# Tuning a nanobody against an HPr family phosphocarrier protein

The starting design is a 119-residue nanobody that sits against a largely helical face of its target, an HPr family phosphocarrier protein from Planctomycetota. All structures and binding effects described here come from computational prediction, and none from laboratory measurement.

Target sequence: MAAAPPPIREVELELGNRHGLHLRPATRFAQEAMRWKSEVRVSADGTEVNGKSILMLTSLAAERGTRLRVRAEGEDAADCLAALEALVRSRFGEEPPSAAGETSPAGGA

Starting nanobody: QVQLVESGGGLVQAGGSLRLSCAASGSTFTESFMGWYRQAPGKQRELVATILPDGYKIYADSVKGRFTISRDNAKNTVYLQMNSLKPEDTAVYYCRHIERGLYGPDYYWGQGTQVTVSS

Structure prediction before any mutation:
């Protein structure tokens, strides 16, 4: 009986928020990632950093329009990525959703 | 204690449709990640669809364009509309509710509902 390998999931996300992955969005991203057991890696332009580290995330200097590759590895990887994708799509709660994805019904959240 | 009650499974011919429902009680439904996983005999449990509190939806590639997840916060219910069903969709479908804790997620699962798609 062999243990199944841990799930690995990866998505490509475009930063749509005004100021990109600066301190506050990086903090929000890292805090959300830390709520999951999966390892999280984030890369842009060939540089890969720990997605649970605020400092490393800001070091990417990712601006609006940058496409990030976000990889999660672990039993909760699919749900971890779902949460991180939603956070990026919601522009880290800094701006209301717009044409960058599905519109939420009025009164969502 | 979160309790999940699933319904809507059954036997259907290929090309047909089913709608699964999952009513949640005893939870902070509006802040939860709700979704559906499935497990076919001899296979690993896989994500089918998830819907986040703000309505953001994610689908497995194998069901994209055929399945639609939705939620009704007033009824504490999540739905999975399954169209253009194929025999490979045959599985036990599990409703899944996630609360994110300080030390990782807490998962709550329904008992599962069988979906069988005949050719």
């Amino acid at each position: 009986m062999a243990a199944a390998p841990p799930p690995i999931r990866e998505v490509e996300l475009e930063l749509g928020n005004r100021h990109g992955l600066h301190l506050r969005p990086a903090t929000r991203f890292a805090q959300e990632a830390m709520r999951w057991k999966s390892e999280v890696r984030v890369s842009a332009d060939g540089t890969e950093v720990n997605g649970k580290s605020i400092l490393m995330l800001t070091s990417l200097a990712a601006e609006r329009g940058t496409r990030l590759r976000v990889r999660a590895e672990g039993e909760d990887a699919a749900d971890c990525l779902a949460a991180l994708e939603a956070l990026v799509r919601s522009r880290f709660g800094e701006e209301p959703p717009s044409a960058a994805g599905e519109t939420s019904p009025a009164g969502g959240a | 204690q979160v309790q999940l009650v699933e319904s809507g499974g059954g036997l259907v011919q290929a090309g047909g449709s089913l709608r699964l429902s999952c009513a949640a009680s005893g939870s902070t439904f509006t802040e939860s990640f709700m979704g559906w996983y499935r497990q076919a005999p001899g296979k690993q449990r896989e994500l089918v669809a998830t819907i986040l509190p703000d309505g953001y939806k994610i689908y497995a590639d194998s069901v994209k364009g055929r399945f639609t997840i939705s939620r009704d916060n007033a009824k504490n219910t999540v739905y999975l509309q399954m169209n253009s069903l194929k025999p490979e969709d045959t599985a036990v479908y599990y409703c899944r509710h996630i609360e994110r804790g300080l030390y990782g997620p807490d998962y709550y699962w329904g008992q599962g509902t069988q979906v069988t798609v005949s050719s």

Residues are numbered sequentially along each chain, without an antibody numbering scheme. The binder's third variable loop, CDR3, meets target Asp79 through a salt bridge from Arg96, a hydrogen bond from Tyr107 and packing from Ile98. Tyr37 of the binder's framework hydrogen-bonds to the same aspartate. Binder Phe33, Ile98, Arg100 and Pro105 gather around target Trp36, while Leu52, Tyr56 and Ile58 of the binder's CDR2 lie along the target helix bearing Ala82, Glu85, Ala86 and Arg89.

Each candidate is made from the incumbent, the best design so far, and compared with it.

## Candidate 1

A colleague thinks that p.Tyr107Arg binds more poorly than the starting design. Is that so?

Prediction: Yes, it is expected to bind more poorly. In CDR3, Tyr107 rests against target Asp76 and hydrogen-bonds to Asp79. Arginine might seem a natural partner for these acids, yet the variant cannot be placed reliably on the target. The ring's shape and hydroxyl may matter more here than opposite charge. The starting design remains the incumbent.

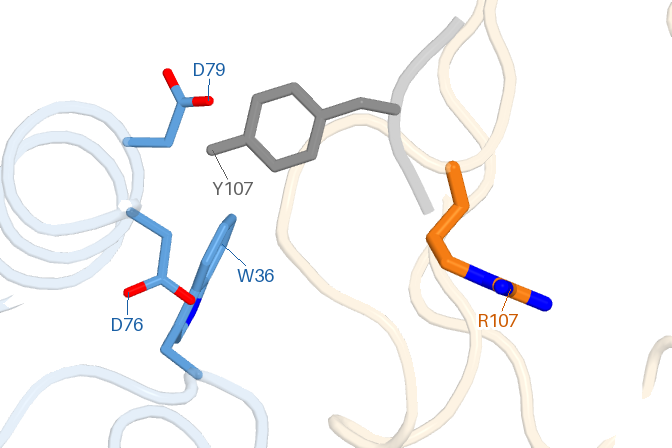
The site of p.Tyr107Arg, with the old side chain in gray, the new one in orange, and target Trp36, Asp76 and Asp79 in blue. In every panel, a dashed line is a polar contact in that particular model; a bond that most other predictions lack is treated as absent in the text.

## Candidate 2

What do p.Asp54Gly and p.Gly55Asp together do to affinity?

Prediction: They leave computed affinity about the same. The pair moves an aspartate one step along CDR2, and neither position touches the target consistently before or after. The nanobody shifts its pose without apparent benefit, so neither mutation is kept.

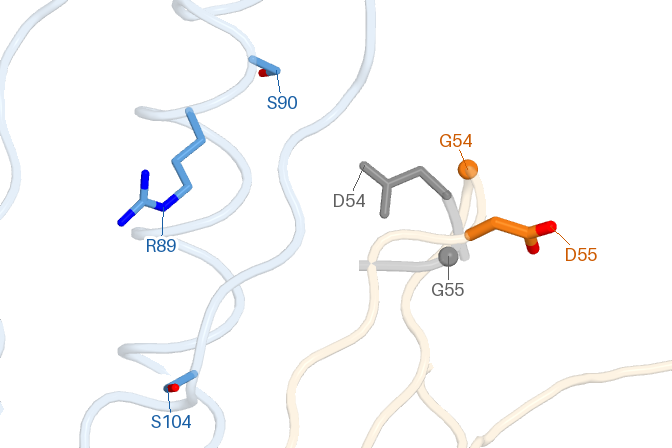
The mutations p.Asp54Gly and p.Gly55Asp, with target Arg89, Ser90 and Ser104.

## Candidate 3

Does combining p.Leu52Glu with p.Arg100Tyr leave binding intact?

Prediction: No, it impairs modelled binding. Leu52 in CDR2 covers target Ala82. Arg100 in CDR3 forms a salt bridge with target Glu32, makes a backbone hydrogen bond to Arg35 and lies against Arg35 and Trp36. The variant has no dependable pose. A carboxylate facing alanine could be costly, but the two mutations' effects cannot be separated, and both are dropped.

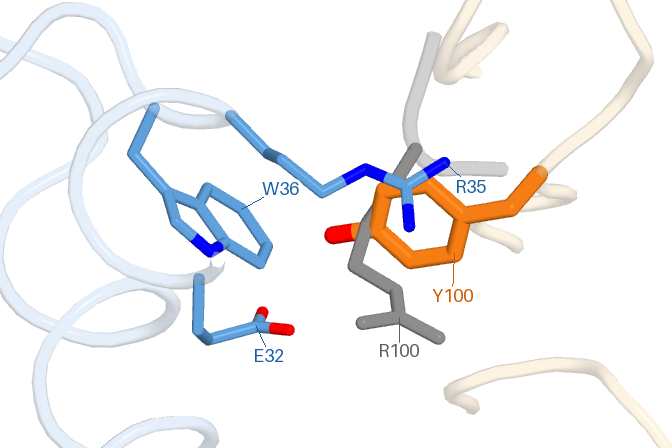
The mutation p.Arg100Tyr laid onto the earlier pose, with target Glu32, Arg35 and Trp36.

## Candidate 4

Does p.Tyr107Gln retain, exceed or fall short of the incumbent's binding?

Prediction: Its computed binding falls short. Glutamine can donate a hydrogen bond, but it is shorter than tyrosine and has no ring, and no convincing complex emerges. With arginine also unfavorable, tyrosine seems well shaped to lean on target Asp76 while reaching Asp79. Tyr107 stays.

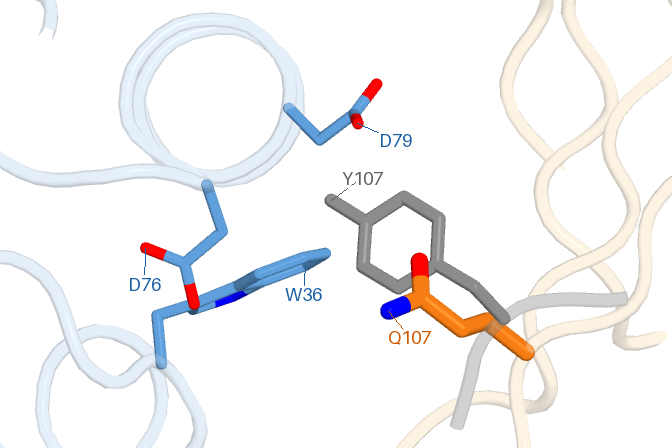
The mutation p.Tyr107Gln laid onto the earlier pose, with target Trp36, Asp76 and Asp79.

## Candidate 5

Is a colleague justified in thinking that p.Lys57Asn with p.Gly104Gln weakens binding?

Prediction: Yes, weaker binding is predicted. Lys57 in CDR2 has no lasting contact with the target, and Gly104 in CDR3 only grazes target Arg35 and Lys37. These contacts do not explain why the variant's placement becomes uncertain, or which mutation is responsible. Neither is carried forward.

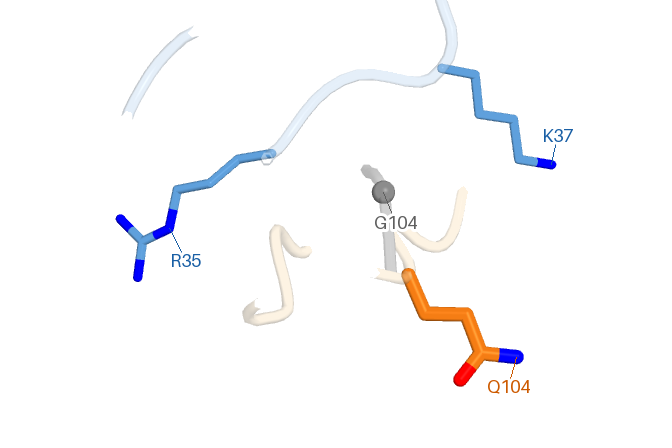
The mutation p.Gly104Gln, with target Arg35 and Lys37.

## Candidate 6

How does p.Ile58Thr affect affinity for the target?

Prediction: It lowers predicted affinity. Ile58 in CDR2 makes a nonpolar contact with target Ala82. Threonine keeps the branched shape but is smaller and more polar, and the model no longer settles on a binding mode. The alanine's methyl group probably needs fuller hydrophobic cover. Ile58 stays.

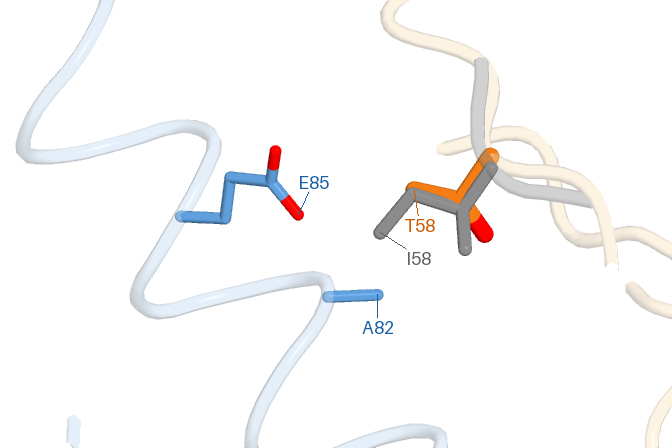
The mutation p.Ile58Thr, with target Ala82 and Glu85.

## Candidate 7

Does p.Gly104Glu leave binding intact?

Prediction: No, binding is expected to suffer. Binder Gly104 brushes target Arg35 and Lys37, so an acid could in principle pair with either, but the variant yields no trustworthy pose. Both candidates that put a side chain here fare worse, which suggests that CDR3 may need glycine's small size or backbone freedom. The incumbent stands.

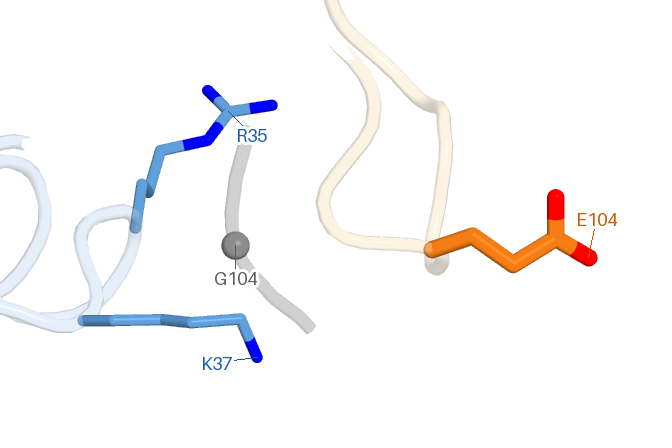
The mutation p.Gly104Glu laid onto the earlier pose, with target Arg35 and Lys37.

## Candidate 8

With p.Tyr56Val and p.Ile98Leu, does binding match, exceed or fall short of the incumbent's?

Prediction: Modelled binding exceeds it. Tyr56 in CDR2 hydrogen-bonds to target Glu85 and lies across Glu85, Ala86 and Arg89, whereas valine touches only Ala86. In CDR3, Leu98 keeps isoleucine's contacts with target Trp36 and Asp79.

A design can therefore improve while losing a hydrogen bond. Compact valine may suit the alanine surface, or leucine's different branching may fit better beside the tryptophan, but neither is tested alone. Both mutations enter the new incumbent.

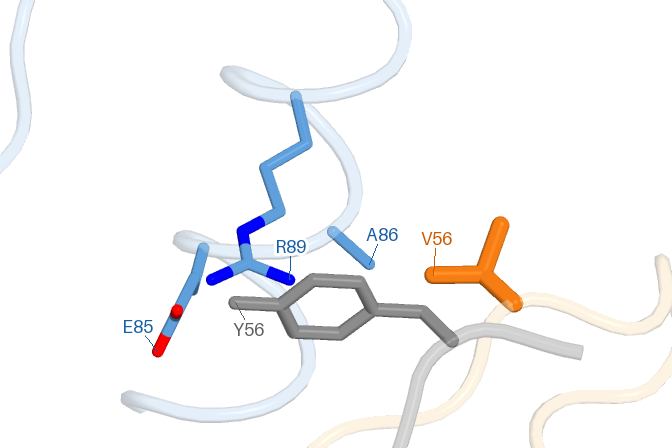
The mutation p.Tyr56Val, with target Glu85, Ala86 and Arg89.

## Candidate 9

A colleague expects p.Thr50Val to bind less well than the incumbent. Does the model agree?

Prediction: Yes, predicted binding is far weaker. Thr50 in CDR2 only just reaches target Asp79 and Ala82. Valine is almost the same size, with a methyl in place of the hydroxyl, yet it leaves the complex poorly defined. The hydroxyl may support the polar surroundings of the aspartate or the binder's own structure. The mutation is discarded.

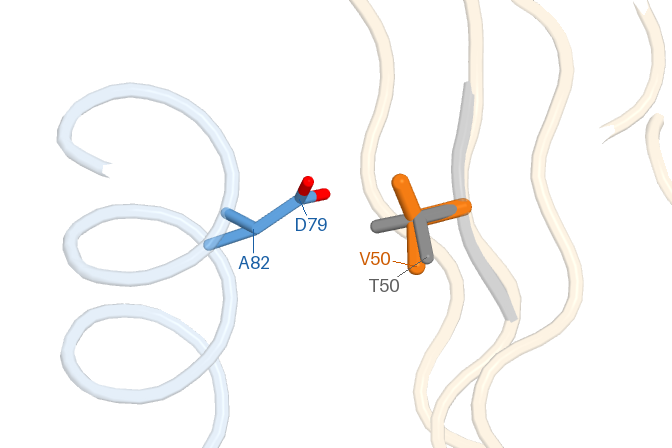
The mutation p.Thr50Val laid onto the earlier pose, with target Asp79 and Ala82.

## Candidate 10

What does p.Arg100Met do to affinity?

Prediction: It raises computed affinity. Arg100 in CDR3 forms a salt bridge with target Glu32, but also holds its positive charge close to target Arg35. Methionine preserves the packing against Arg35 and Trp36 with a flexible, neutral chain. Relief from repulsion plausibly outweighs the lost salt bridge. Although binder Phe33 also loses touch with target Ala83, this candidate becomes the incumbent.

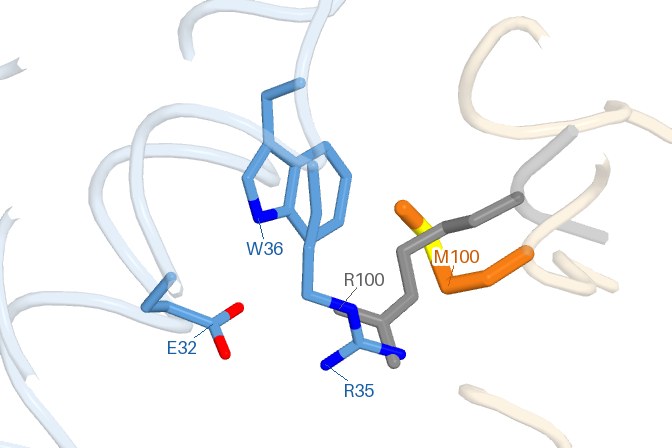
The mutation p.Arg100Met, with target Glu32, Arg35 and Trp36.

## Candidate 11

Is binding preserved after p.Pro105Asn?

Prediction: No, modelled binding is severely impaired. Pro105 in CDR3 nestles against target Trp36 and Asp76, and the asparagine variant cannot be positioned with confidence. Proline offers a nonpolar ring to the tryptophan and restrains the backbone, and a flexible polar residue probably sacrifices both benefits. Pro105 stays.

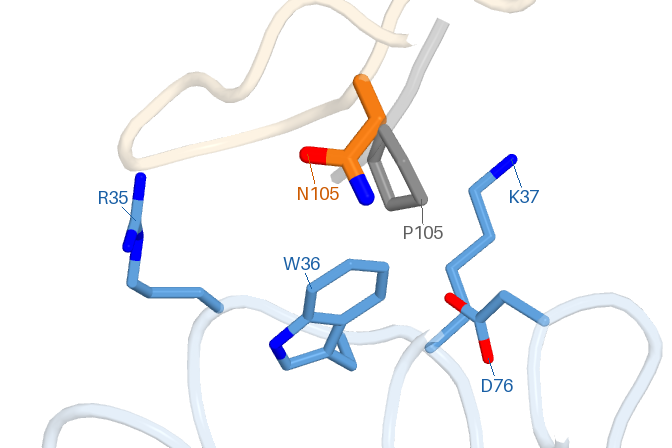
The mutation p.Pro105Asn laid onto the earlier pose, with target Arg35, Trp36, Lys37 and Asp76.

## Candidate 12

Does p.Arg96Asp retain, exceed or fall short of the incumbent's binding?

Prediction: Its expected binding falls far short. Arg96, at the base of CDR3, forms a salt bridge with target Asp79. The mutation would set one acid opposite another, and no credible pose results. Lost attraction and new repulsion are the likely causes. The incumbent is unchanged.

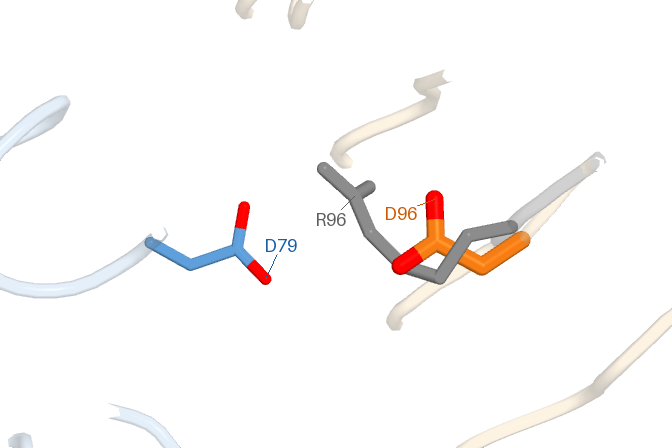
The mutation p.Arg96Asp laid onto the earlier pose, with target Asp79.

## Candidate 13

Now that the incumbent carries Met100, a colleague thinks p.Thr50Val weakens its binding. Is that true?

Prediction: Yes, computed binding is again far weaker. Binder Thr50 still makes only glancing contact with target Asp79 and Ala82, and valine again leaves the pose in doubt. The same result in two backgrounds suggests that threonine matters more than its contacts reveal, and it is retained.

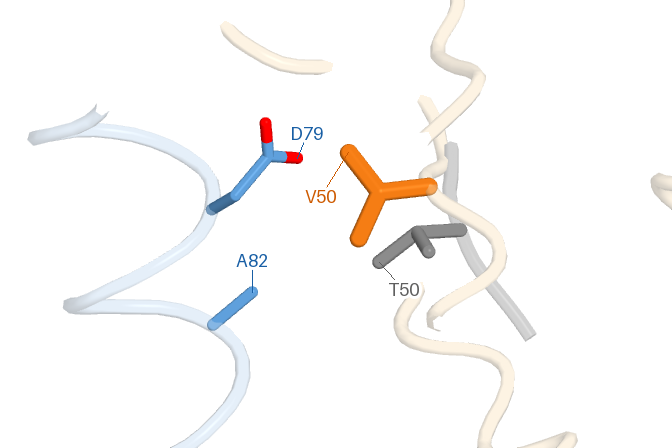
The mutation p.Thr50Val, with target Asp79 and Ala82.

## Candidate 14

What effect does p.Gly55Glu have on affinity?

Prediction: It lowers predicted affinity sharply. Gly55 in CDR2 has no regular partner on the target, so contacts cannot account for the loss of a reliable pose. Aspartate is tolerated here in candidate 2, where binder Asp54 becomes glycine. Perhaps the turn needs a glycine at one of these positions, or tolerates adjacent acids poorly. Gly55 stays.

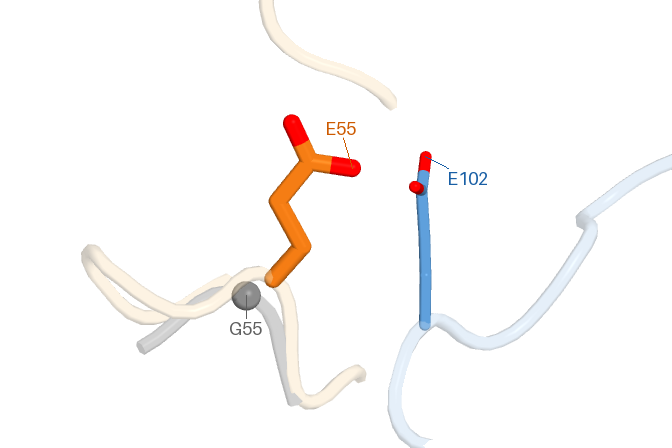
The mutation p.Gly55Glu laid onto the earlier pose, with target Glu102.

## Candidate 15

Does p.Ile58Arg leave binding intact?

Prediction: No, a large loss of binding is predicted. Binder Ile58 now rests on target Ala82 and Glu85. Arginine could conceivably pair with the glutamate, but the model finds no secure arrangement. Taken with the threonine result, this points to a need for hydrophobic packing against the helix. The mutation is dropped.

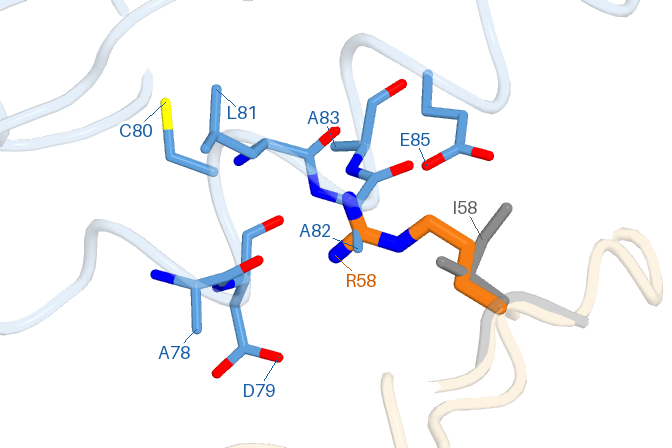
The mutation p.Ile58Arg laid onto the earlier pose, with target Ala78 through Ala83 and Glu85.

## Candidate 16

Does the binding of p.Leu98Arg equal, surpass or trail the incumbent's?

Prediction: Its modelled binding trails by a wide margin. Leu98 in CDR3 fits against target Trp36 and Asp79. Arginine can interact favorably with both kinds of side chain, yet its variant has no well-supported pose. A site that accepts isoleucine and leucine may lack room for a long charged residue, especially with binder Arg96 already serving the aspartate. Leu98 stays.

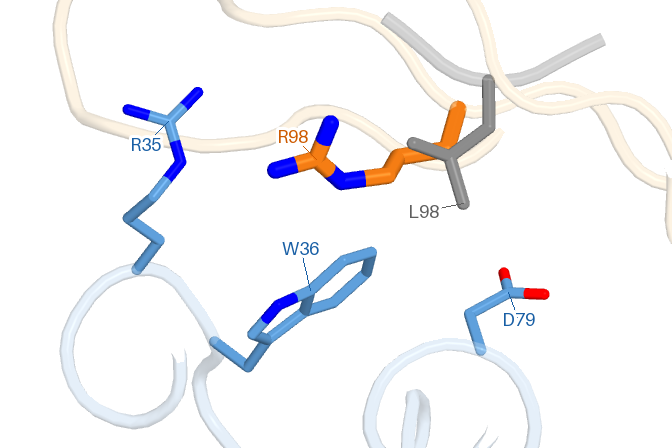
The mutation p.Leu98Arg, with target Arg35, Trp36 and Asp79.

## Candidate 17

Does p.Pro105Met bind more poorly than the incumbent, as a colleague supposes?

Prediction: Yes, it is expected to bind much more poorly. Methionine is nonpolar, but the variant gives no dependable counterpart to proline's contacts with target Trp36 and Asp76. Since polar and hydrophobic replacements both fare badly, the compact ring and its hold on CDR3 are probably what count. Pro105 is kept.

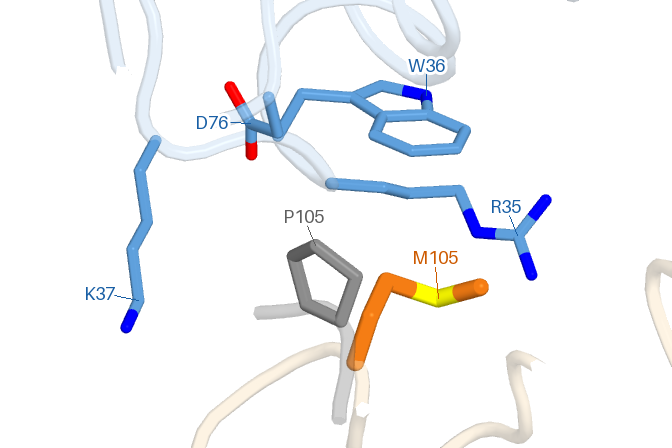
The mutation p.Pro105Met laid onto the earlier pose, with target Arg35, Trp36, Lys37 and Asp76.

## Candidate 18

What does p.Phe29Ser do to affinity for the target?

Prediction: It raises predicted affinity. Neither phenylalanine nor serine at this CDR1 position stays in contact with the target. Elsewhere, however, binder Glu31 gains a salt bridge with target Arg35, and binder Leu52 gains packing against target Ala83. Removing the bulky ring may let CDR1 rearrange and present its glutamate, an indirect effect. The mutation is carried forward.

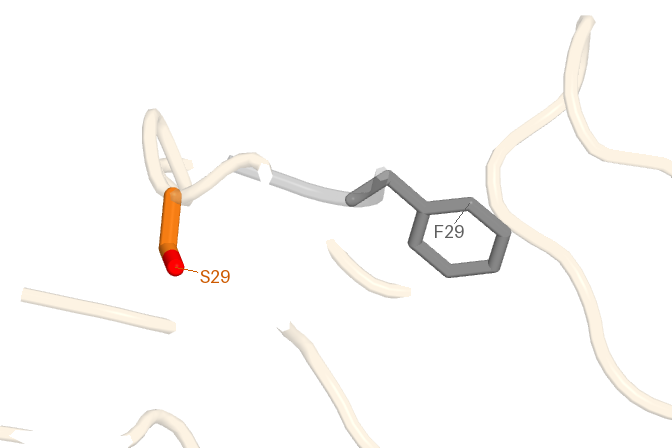
The mutation p.Phe29Ser, with the old binder laid onto the new pose and no target residue near enough to draw.

## What the target wants from a binder

The best design overall is candidate 18, which carries p.Phe29Ser, p.Tyr56Val, p.Ile98Leu and p.Arg100Met. Its predicted binding is far better than the starting design's, though confidence in the modelled interface is moderate.

Final nanobody: QVQLVESGGGLVQAGGSLRLSCAASGSTSTESFMGWYRQAPGKQRELVATILPDGVKIYADSVKGRFTISRDNAKNTVYLQMNSLKPEDTAVYYCRHLEMGLYGPDYYWGQGTQVTVSS

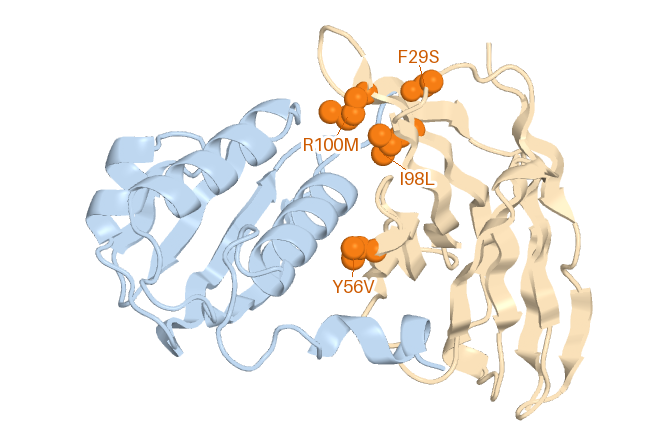
The whole final complex, with the target in pale blue, the binder in pale orange and side chains that differ from the start as orange spheres.

The predictions favor an interface centered on target Asp79 and Trp36. The aspartate takes a positive charge from binder Arg96 and hydrogen bonds from Tyr37 and Tyr107. The tryptophan takes nonpolar cover from binder Phe33, Leu98, Met100 and Pro105. Near target Arg35, the favored arrangement is neutral methionine at binder position 100 and an acid at 31, which comes into play with serine at 29.

Along the target's alanine-rich helix, the predictions favor aliphatic side chains: binder Leu47 on Ala78, Leu52 on Ala83, Val56 on Ala86, and Ile58 across Ala82, Glu85 and Ala86.

They disfavor reversing the charge of binder Arg96, making position 58 polar, or placing arginine at 58, 98 or 107 merely because a target acid is close. They also favor keeping binder Pro105 and Tyr107, along with Thr50, Gly55 and Gly104, where a substitution can be costly despite little or no contact with the target.